Scientist: The target is a DUF6950 domain-containing protein from Alphaproteobacteria: MSELIRRAEATRRTINKYRARPFDWKTRSTCIHMARSHLRNMGHKPPSVPDFRSAVGARRALAKTGFDSLTALLDSLLPRIAPAEMLVGDIAILPGDEGMEGIVISAGGKLIGYNEDAPDGVKPLMALVPLPAAWRA

The starting design is a 71-residue minibinder: QRSISSESLEEFEELYEEVDEDDPESVIRLIDSFRELVKSRGSGDEEEELLEFLDLLGQQFRTELYYRRRR

Co-folded model of the target and the binder:
Amino acid sequence: MSELIRRAEATRRTINKYRARPFDWKTRSTCIHMARSHLRNMGHKPPSVPDFRSAVGARRALAKTGFDSLTALLDSLLPRIAPAEMLVGDIAILPGDEGMEGIVISAGGKLIGYNEDAPDGVKPLMALVPLPAAWRA
Amino acid sequence: QRSISSESLEEFEELYEEVDEDDPESVIRLIDSFRELVKSRGSGDEEEELLEFLDLLGQQFRTELYYRRRR
Repeated sequence: MSELIRRAEATRRTINKYRARPFDWKTRSTCIHMARSHLRNMGHKPPSVPDFRSAVGARRALAKTGFDSLTALLDSLLPRIAPAEMLVGDIAILPGDEGMEGIVISAGGKLIGYNEDAPDGVKPLMALVPLPAAWRA
Repeated sequence: QRSISSESLEEFEELYEEVDEDDPESVIRLIDSFRELVKSRGSGDEEEELLEFLDLLGQQFRTELYYRRRR
């Protein structure tokens, strides 16, 4: 199977899983949960997401694992790439709410993820600023 | 755990093997032709999943083609 075909299919599975799942800490449907599910679809074995129920809980869990940010955690798991080098299935960071970064996935030429203004499911979105970081997933 | 039918994906992969991935225009033509074939077969869940896959793969190559033309 071609690498790009594998990436596109894994990404389709991620989108299909989260498109009808509202952003919700308590049902474990956040960009963090989406990202872990996606990394598994891509063939990685990322660590389990701790049982946090809020942004404060997520920040506390992250600090307990020794990382100052989701960027730092992702640096420990995946190779950093320039955002311009992203392929379908790669991941990136955006500024997020409540002191938490947002994680998004490349859909080939656009990004998909949770949007504050329409949190009823994962959707295509536009980065309003240059992407701070991206990784080869 | 929803995967595209292995038979439908195998059919596309066989066609894809005959196309050069470094020629985005050829890949895009294949994808567009296969999209029309899938649409002609129906509008069920299998067709929708395959069309979504083709859109994601196609977008990768459309982006590549766009940047090559902007050099």

Where do they meet?

Colleague: The site spans the target's N-terminal region, M1 to R19, and its loops around V88 and G108. Binder helix 3 lays F53, L56, L57 and F61 against the target's first helix, while its Q60 and T63 hydrogen-bond to the loop backbones. Binder helix 1 covers target I5 with F12 and Y16. Every structure and binding outcome here comes from computation, not experiment.

Scientist: Call the best design so far the parent. What does I4R+L56W do?

Colleague: Predicted affinity falls sharply, and the variant has no reliable bound pose. In the parent, binder loop residue I4 touches target E9 and R12, while binder L56 nestles among target T11, R12, I15 and A107. Arginine may repel target R12, or tryptophan may be too bulky, but the edits aren't separated.

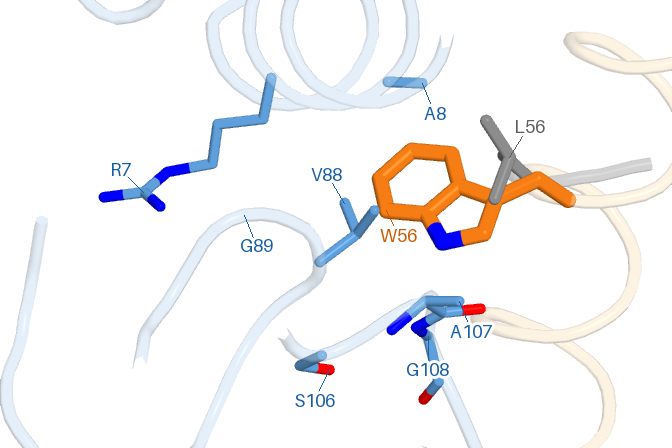
L56W is overlaid on the parent's pose near target A8, V88 and A107, with the old side chain gray, the new one orange and target residues blue. These views use one predicted model apiece and draw its polar contacts as dashes; the text follows the consensus of the predictions, so the two can differ.

Scientist: And Y67K, on helix 3?

Colleague: Predicted affinity rises, making this the new parent. The tyrosine has no stable target contact, whereas lysine hydrogen-bonds to the backbone of target A84. Its flexible chain and terminal amine probably suit reaching a backbone carbonyl.

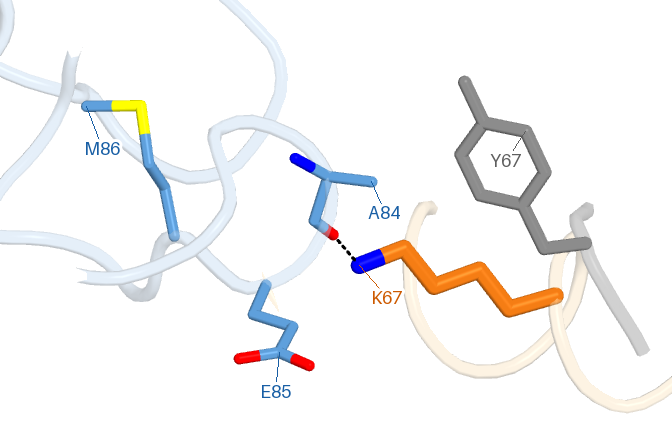
Y67K is shown with target A84, E85 and M86.

Scientist: What about F12Q+F53R?

Colleague: There is a large fall in predicted affinity, and the binder can't be placed with confidence. Binder F12 and F53 both rest against target I5, with F53 also reaching target A8 and E9. Polar replacements probably disrupt this hydrophobic cluster, though neither can be blamed individually.

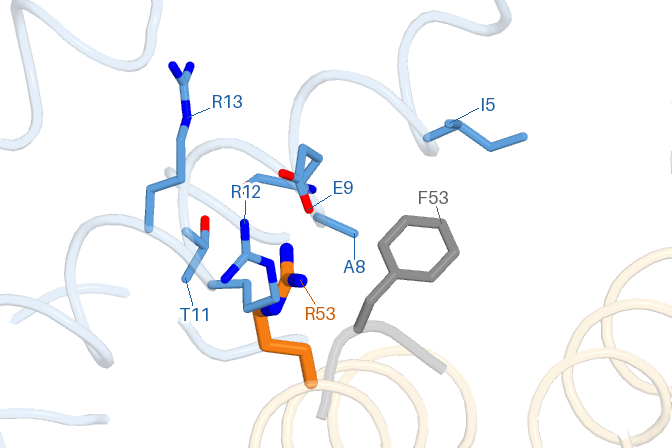
F53R is overlaid on the parent's pose near target I5, A8 and E9.

Scientist: How does Q60Y+K67M fare?

Colleague: Predicted affinity falls steeply. Tyrosine still touches target L4, L87 and G108, but loses glutamine's hydrogen bond to the target V88 backbone. Methionine cannot make lysine's bond to target A84, and binder T63 loses its bond to target G108. A new salt bridge from binder E52 to target R12 apparently cannot compensate.

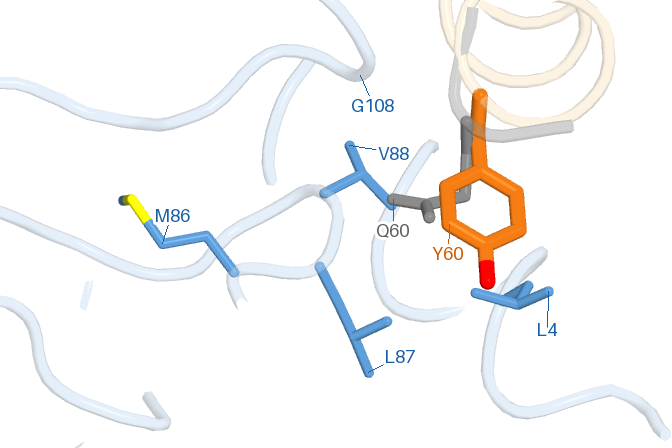
Q60Y is shown with target L4, L87, V88 and G108.

Scientist: What happens with L56Y?

Colleague: Predicted affinity falls. Tyrosine keeps most of leucine's neighbours and adds a hydrogen bond to target R19, but loses contact with target A8. The compact leucine seems to fit better, and that fit may matter more than an extra polar bond.

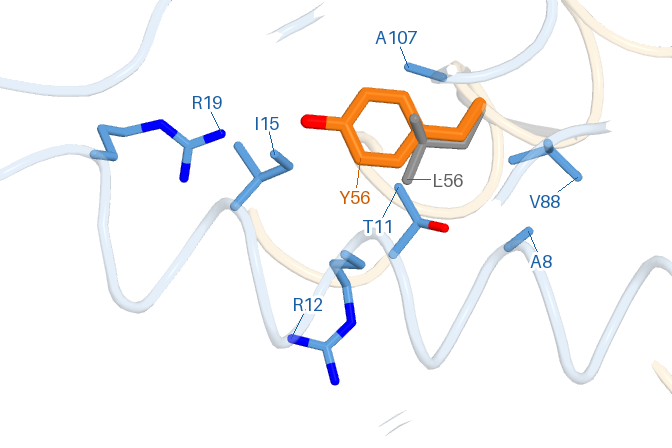
L56Y is shown with target A8, I15, R19 and A107.

Scientist: And I4Q?

Colleague: Predicted affinity falls a long way, leaving no dependable pose. The parent's isoleucine lies against target R12, plausibly on the nonpolar stretch of that side chain. Glutamine may be too polar to anchor the binder's loop there.

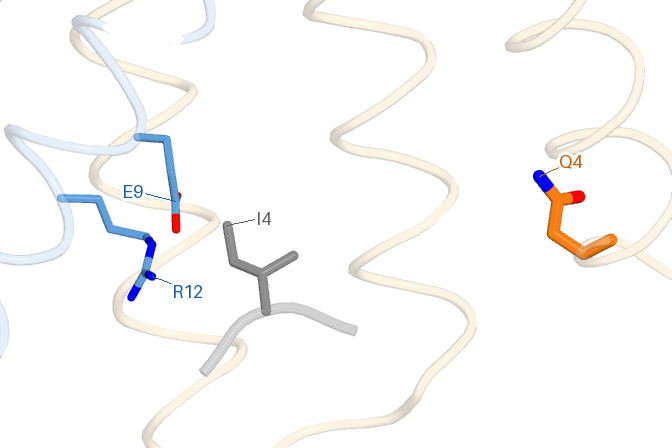
I4Q is overlaid on the parent's pose near target E9 and R12.

Scientist: What does Y16F+E25D give?

Colleague: A fall in predicted affinity. Phenylalanine touches target S2 and I5 as tyrosine does, and binder position 25, on helix 2, has no steady partner either way. Binder Q1 even gains contact with target R13, so the contacts don't explain the loss.

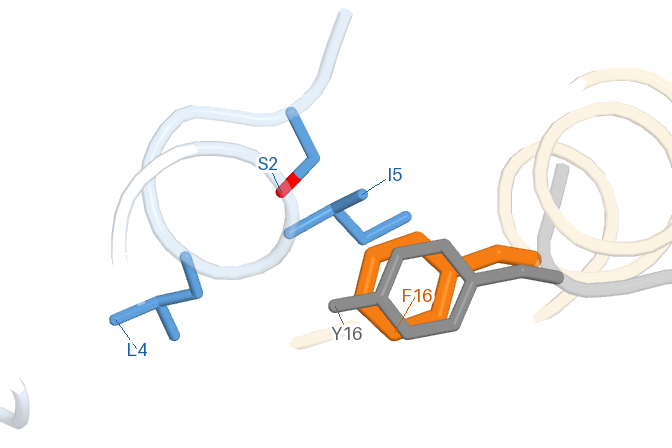
Y16F is shown with target S2, L4 and I5.

Scientist: How about S26A+E49A?

Colleague: Predicted affinity rises, and this variant becomes the parent. On helix 3, A49 still touches target R12 but gives up glutamate's salt bridges to target R12 and R19. Position 26, on helix 2, makes no lasting contact before or after. Elsewhere, binder E13 gains a hydrogen bond to the target S2 backbone. Alanine may stabilize the helices, but neither edit can take the credit alone.

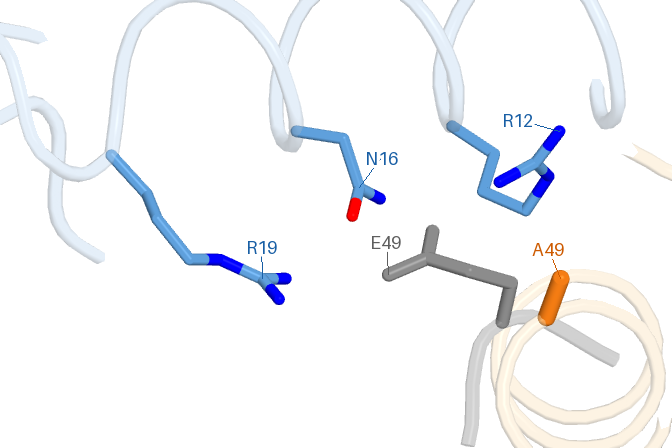
E49A is shown with target R12, N16 and R19.

Scientist: And Q1D+T63S?

Colleague: Predicted affinity holds about level, so the parent stays. Binder Q1 rests on target N16, which aspartate only grazes. Serine loses threonine's hydrogen bond to target G108, suggesting that this bond is dispensable, at least in this pairing.

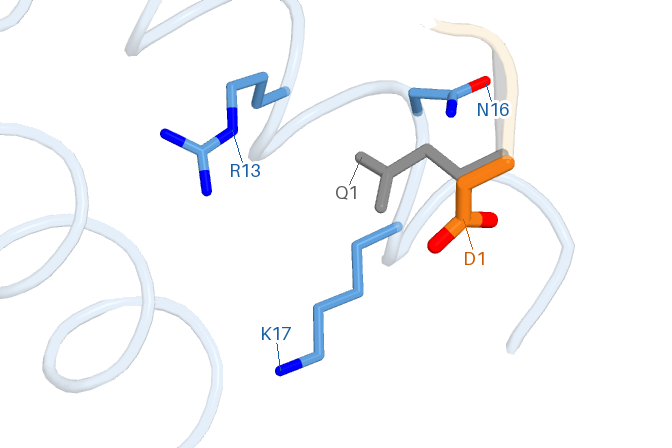
Q1D is shown with target R13, N16 and K17.

Scientist: What comes of E52D+Q59D, both on helix 3?

Colleague: Predicted affinity is essentially unchanged, and neither edit is kept. The shorter D52 preserves the contact with target R12 and the salt bridge to target R19. Binder D59 still touches target G108 but no longer reaches G109.

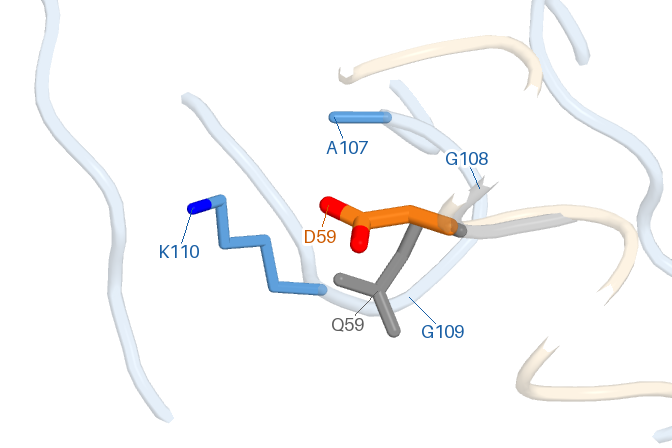
Q59D, from the paired variant, is shown with target A107 through K110.

Scientist: And Q59D alone?

Colleague: Again predicted affinity barely moves, and the parent stands. Contact with target G109 is lost, as is binder E13's hydrogen bond to target S2. That makes the E13 bond a doubtful explanation for the gain with S26A+E49A.

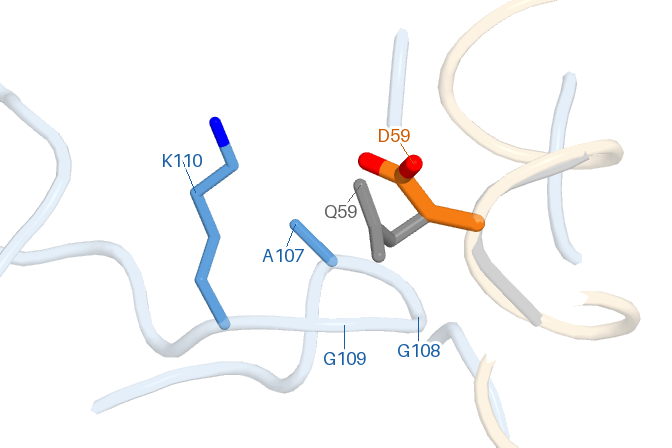
Q59D alone is shown with target A107 through K110.

Scientist: What about Q1S+S43P, both in loops?

Colleague: Predicted affinity stays much the same, so these aren't carried forward. Serine replaces glutamine's packing against target N16 with a hydrogen bond, while binder position 43 has no stable contact in either form. A bond at a presumably mobile chain end may be worth little.

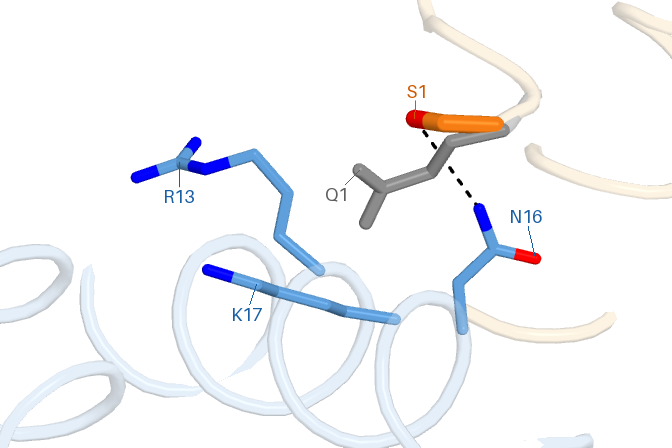
Q1S is shown with target R13, N16 and K17.

Scientist: How does F34Y do?

Colleague: It leaves predicted affinity about where it is, and the parent remains. Neither ring at this helix 2 position engages the target, which probably explains the indifference.

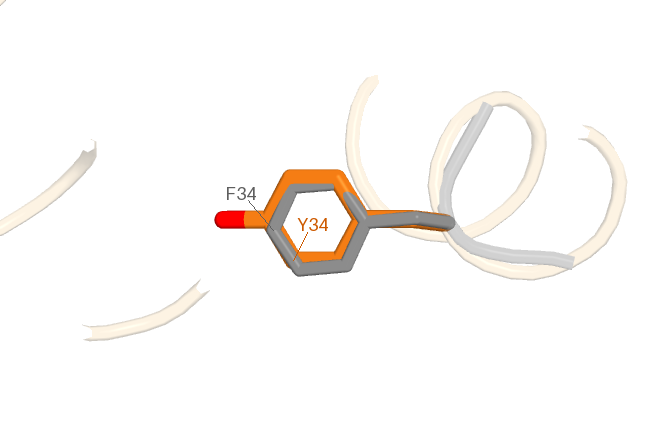
F34Y is shown with no target residue close enough to draw.

Scientist: And L9K, on helix 1?

Colleague: Here predicted affinity falls. Leucine lies against target M1, whereas lysine touches target E9 without forming a salt bridge. Binder F12 also loses target I5, and binder E13 loses its contact with target M1 and bond to target S2. The leucine likely helps seat helix 1.

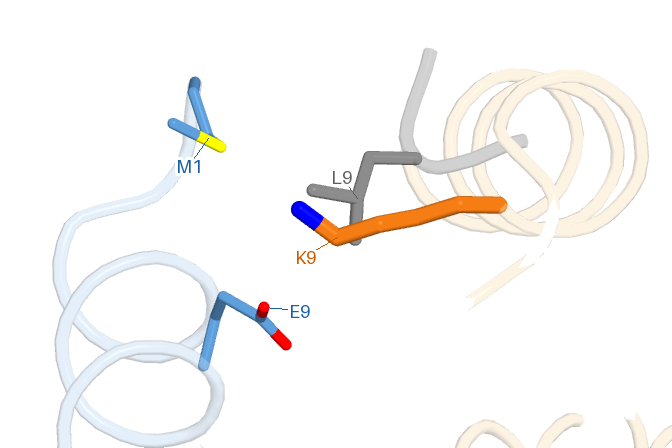
L9K is shown with target M1 and E9.

Scientist: What does Q1S+L56Q do?

Colleague: Predicted affinity falls sharply, and no trustworthy pose emerges. In the parent, Q1 touches target N16, and L56 fits among target A8, T11, R12, I15 and A107. Since Q1S is tolerated alongside S43P, the likelier cause is a polar amide in leucine's largely nonpolar niche.

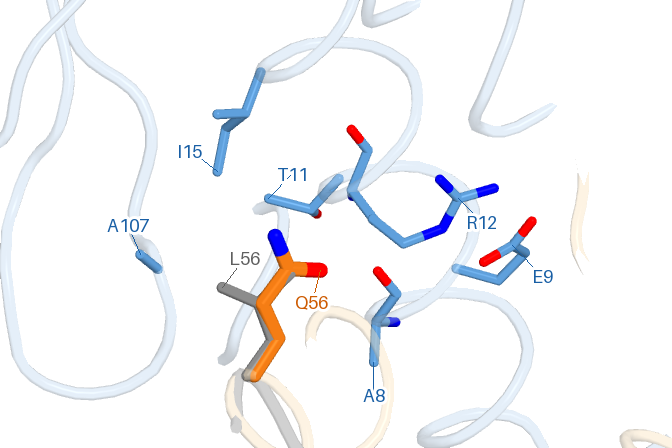
L56Q is overlaid on the parent's pose near target A8, T11, I15 and A107.

Scientist: And Q1S+E52D?

Colleague: There is no real change in predicted affinity, and the parent is retained. Serine has no steady hold on target N16 this time, while aspartate maintains the salt bridge to target R19. Either acid appears to serve at binder position 52.

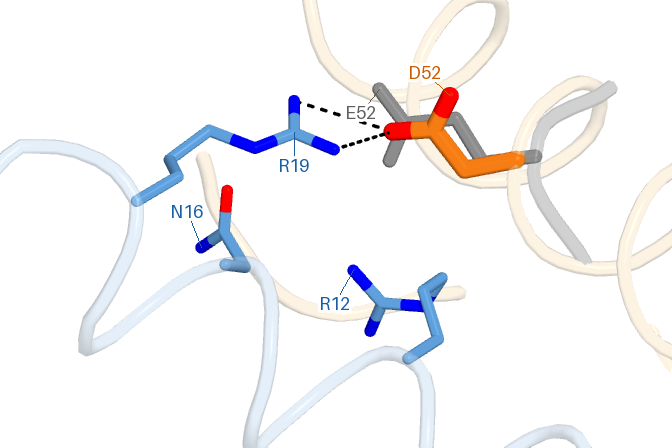
E52D is shown with target R12, N16 and R19.

Scientist: Which design comes out best overall?

Colleague: The one carrying S26A+E49A+Y67K, with higher predicted affinity than the start and a confidently modelled interface: QRSISSESLEEFEELYEEVDEDDPEAVIRLIDSFRELVKSRGSGDEEEALLEFLDLLGQQFRTELYKRRRR

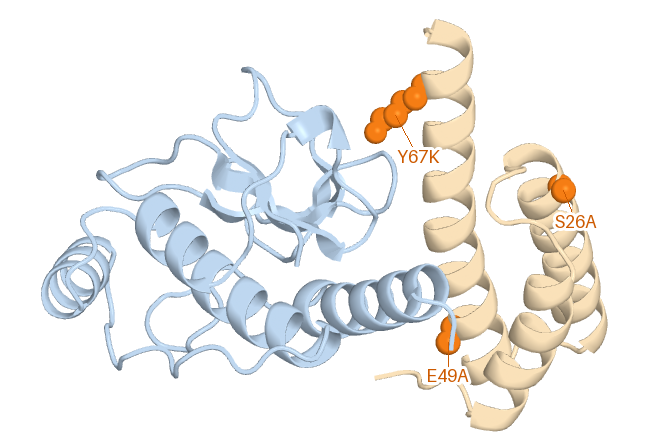
The whole final complex shows the target in pale blue and the binder in pale orange, with side chains that differ from the start as orange spheres.

Scientist: So what does this target want from a binder?

Colleague: The predictions favor nonpolar side chains along the target's N-terminal region: binder I4 against target R12, binder L9 against target M1, and binder L56 between target A8, I15 and A107. Binder F12 and F53, edited only together, appear to supply an aromatic cover for target I5. They also favor hydrogen-bond donors that reach the target's backbone: lysine at 67 for target A84 and probably glutamine at 60 for target V88.

Binder position 52 accepts either acid opposite target R19, position 49 can do without its salt bridges when paired with S26A, and positions 1, 34, 43, 59 and 63 tolerate the edits tried. The predictions argue against polar or charged residues at the nonpolar anchors, aromatic rings at 56, and giving up the backbone bonds from 60 and 67 together.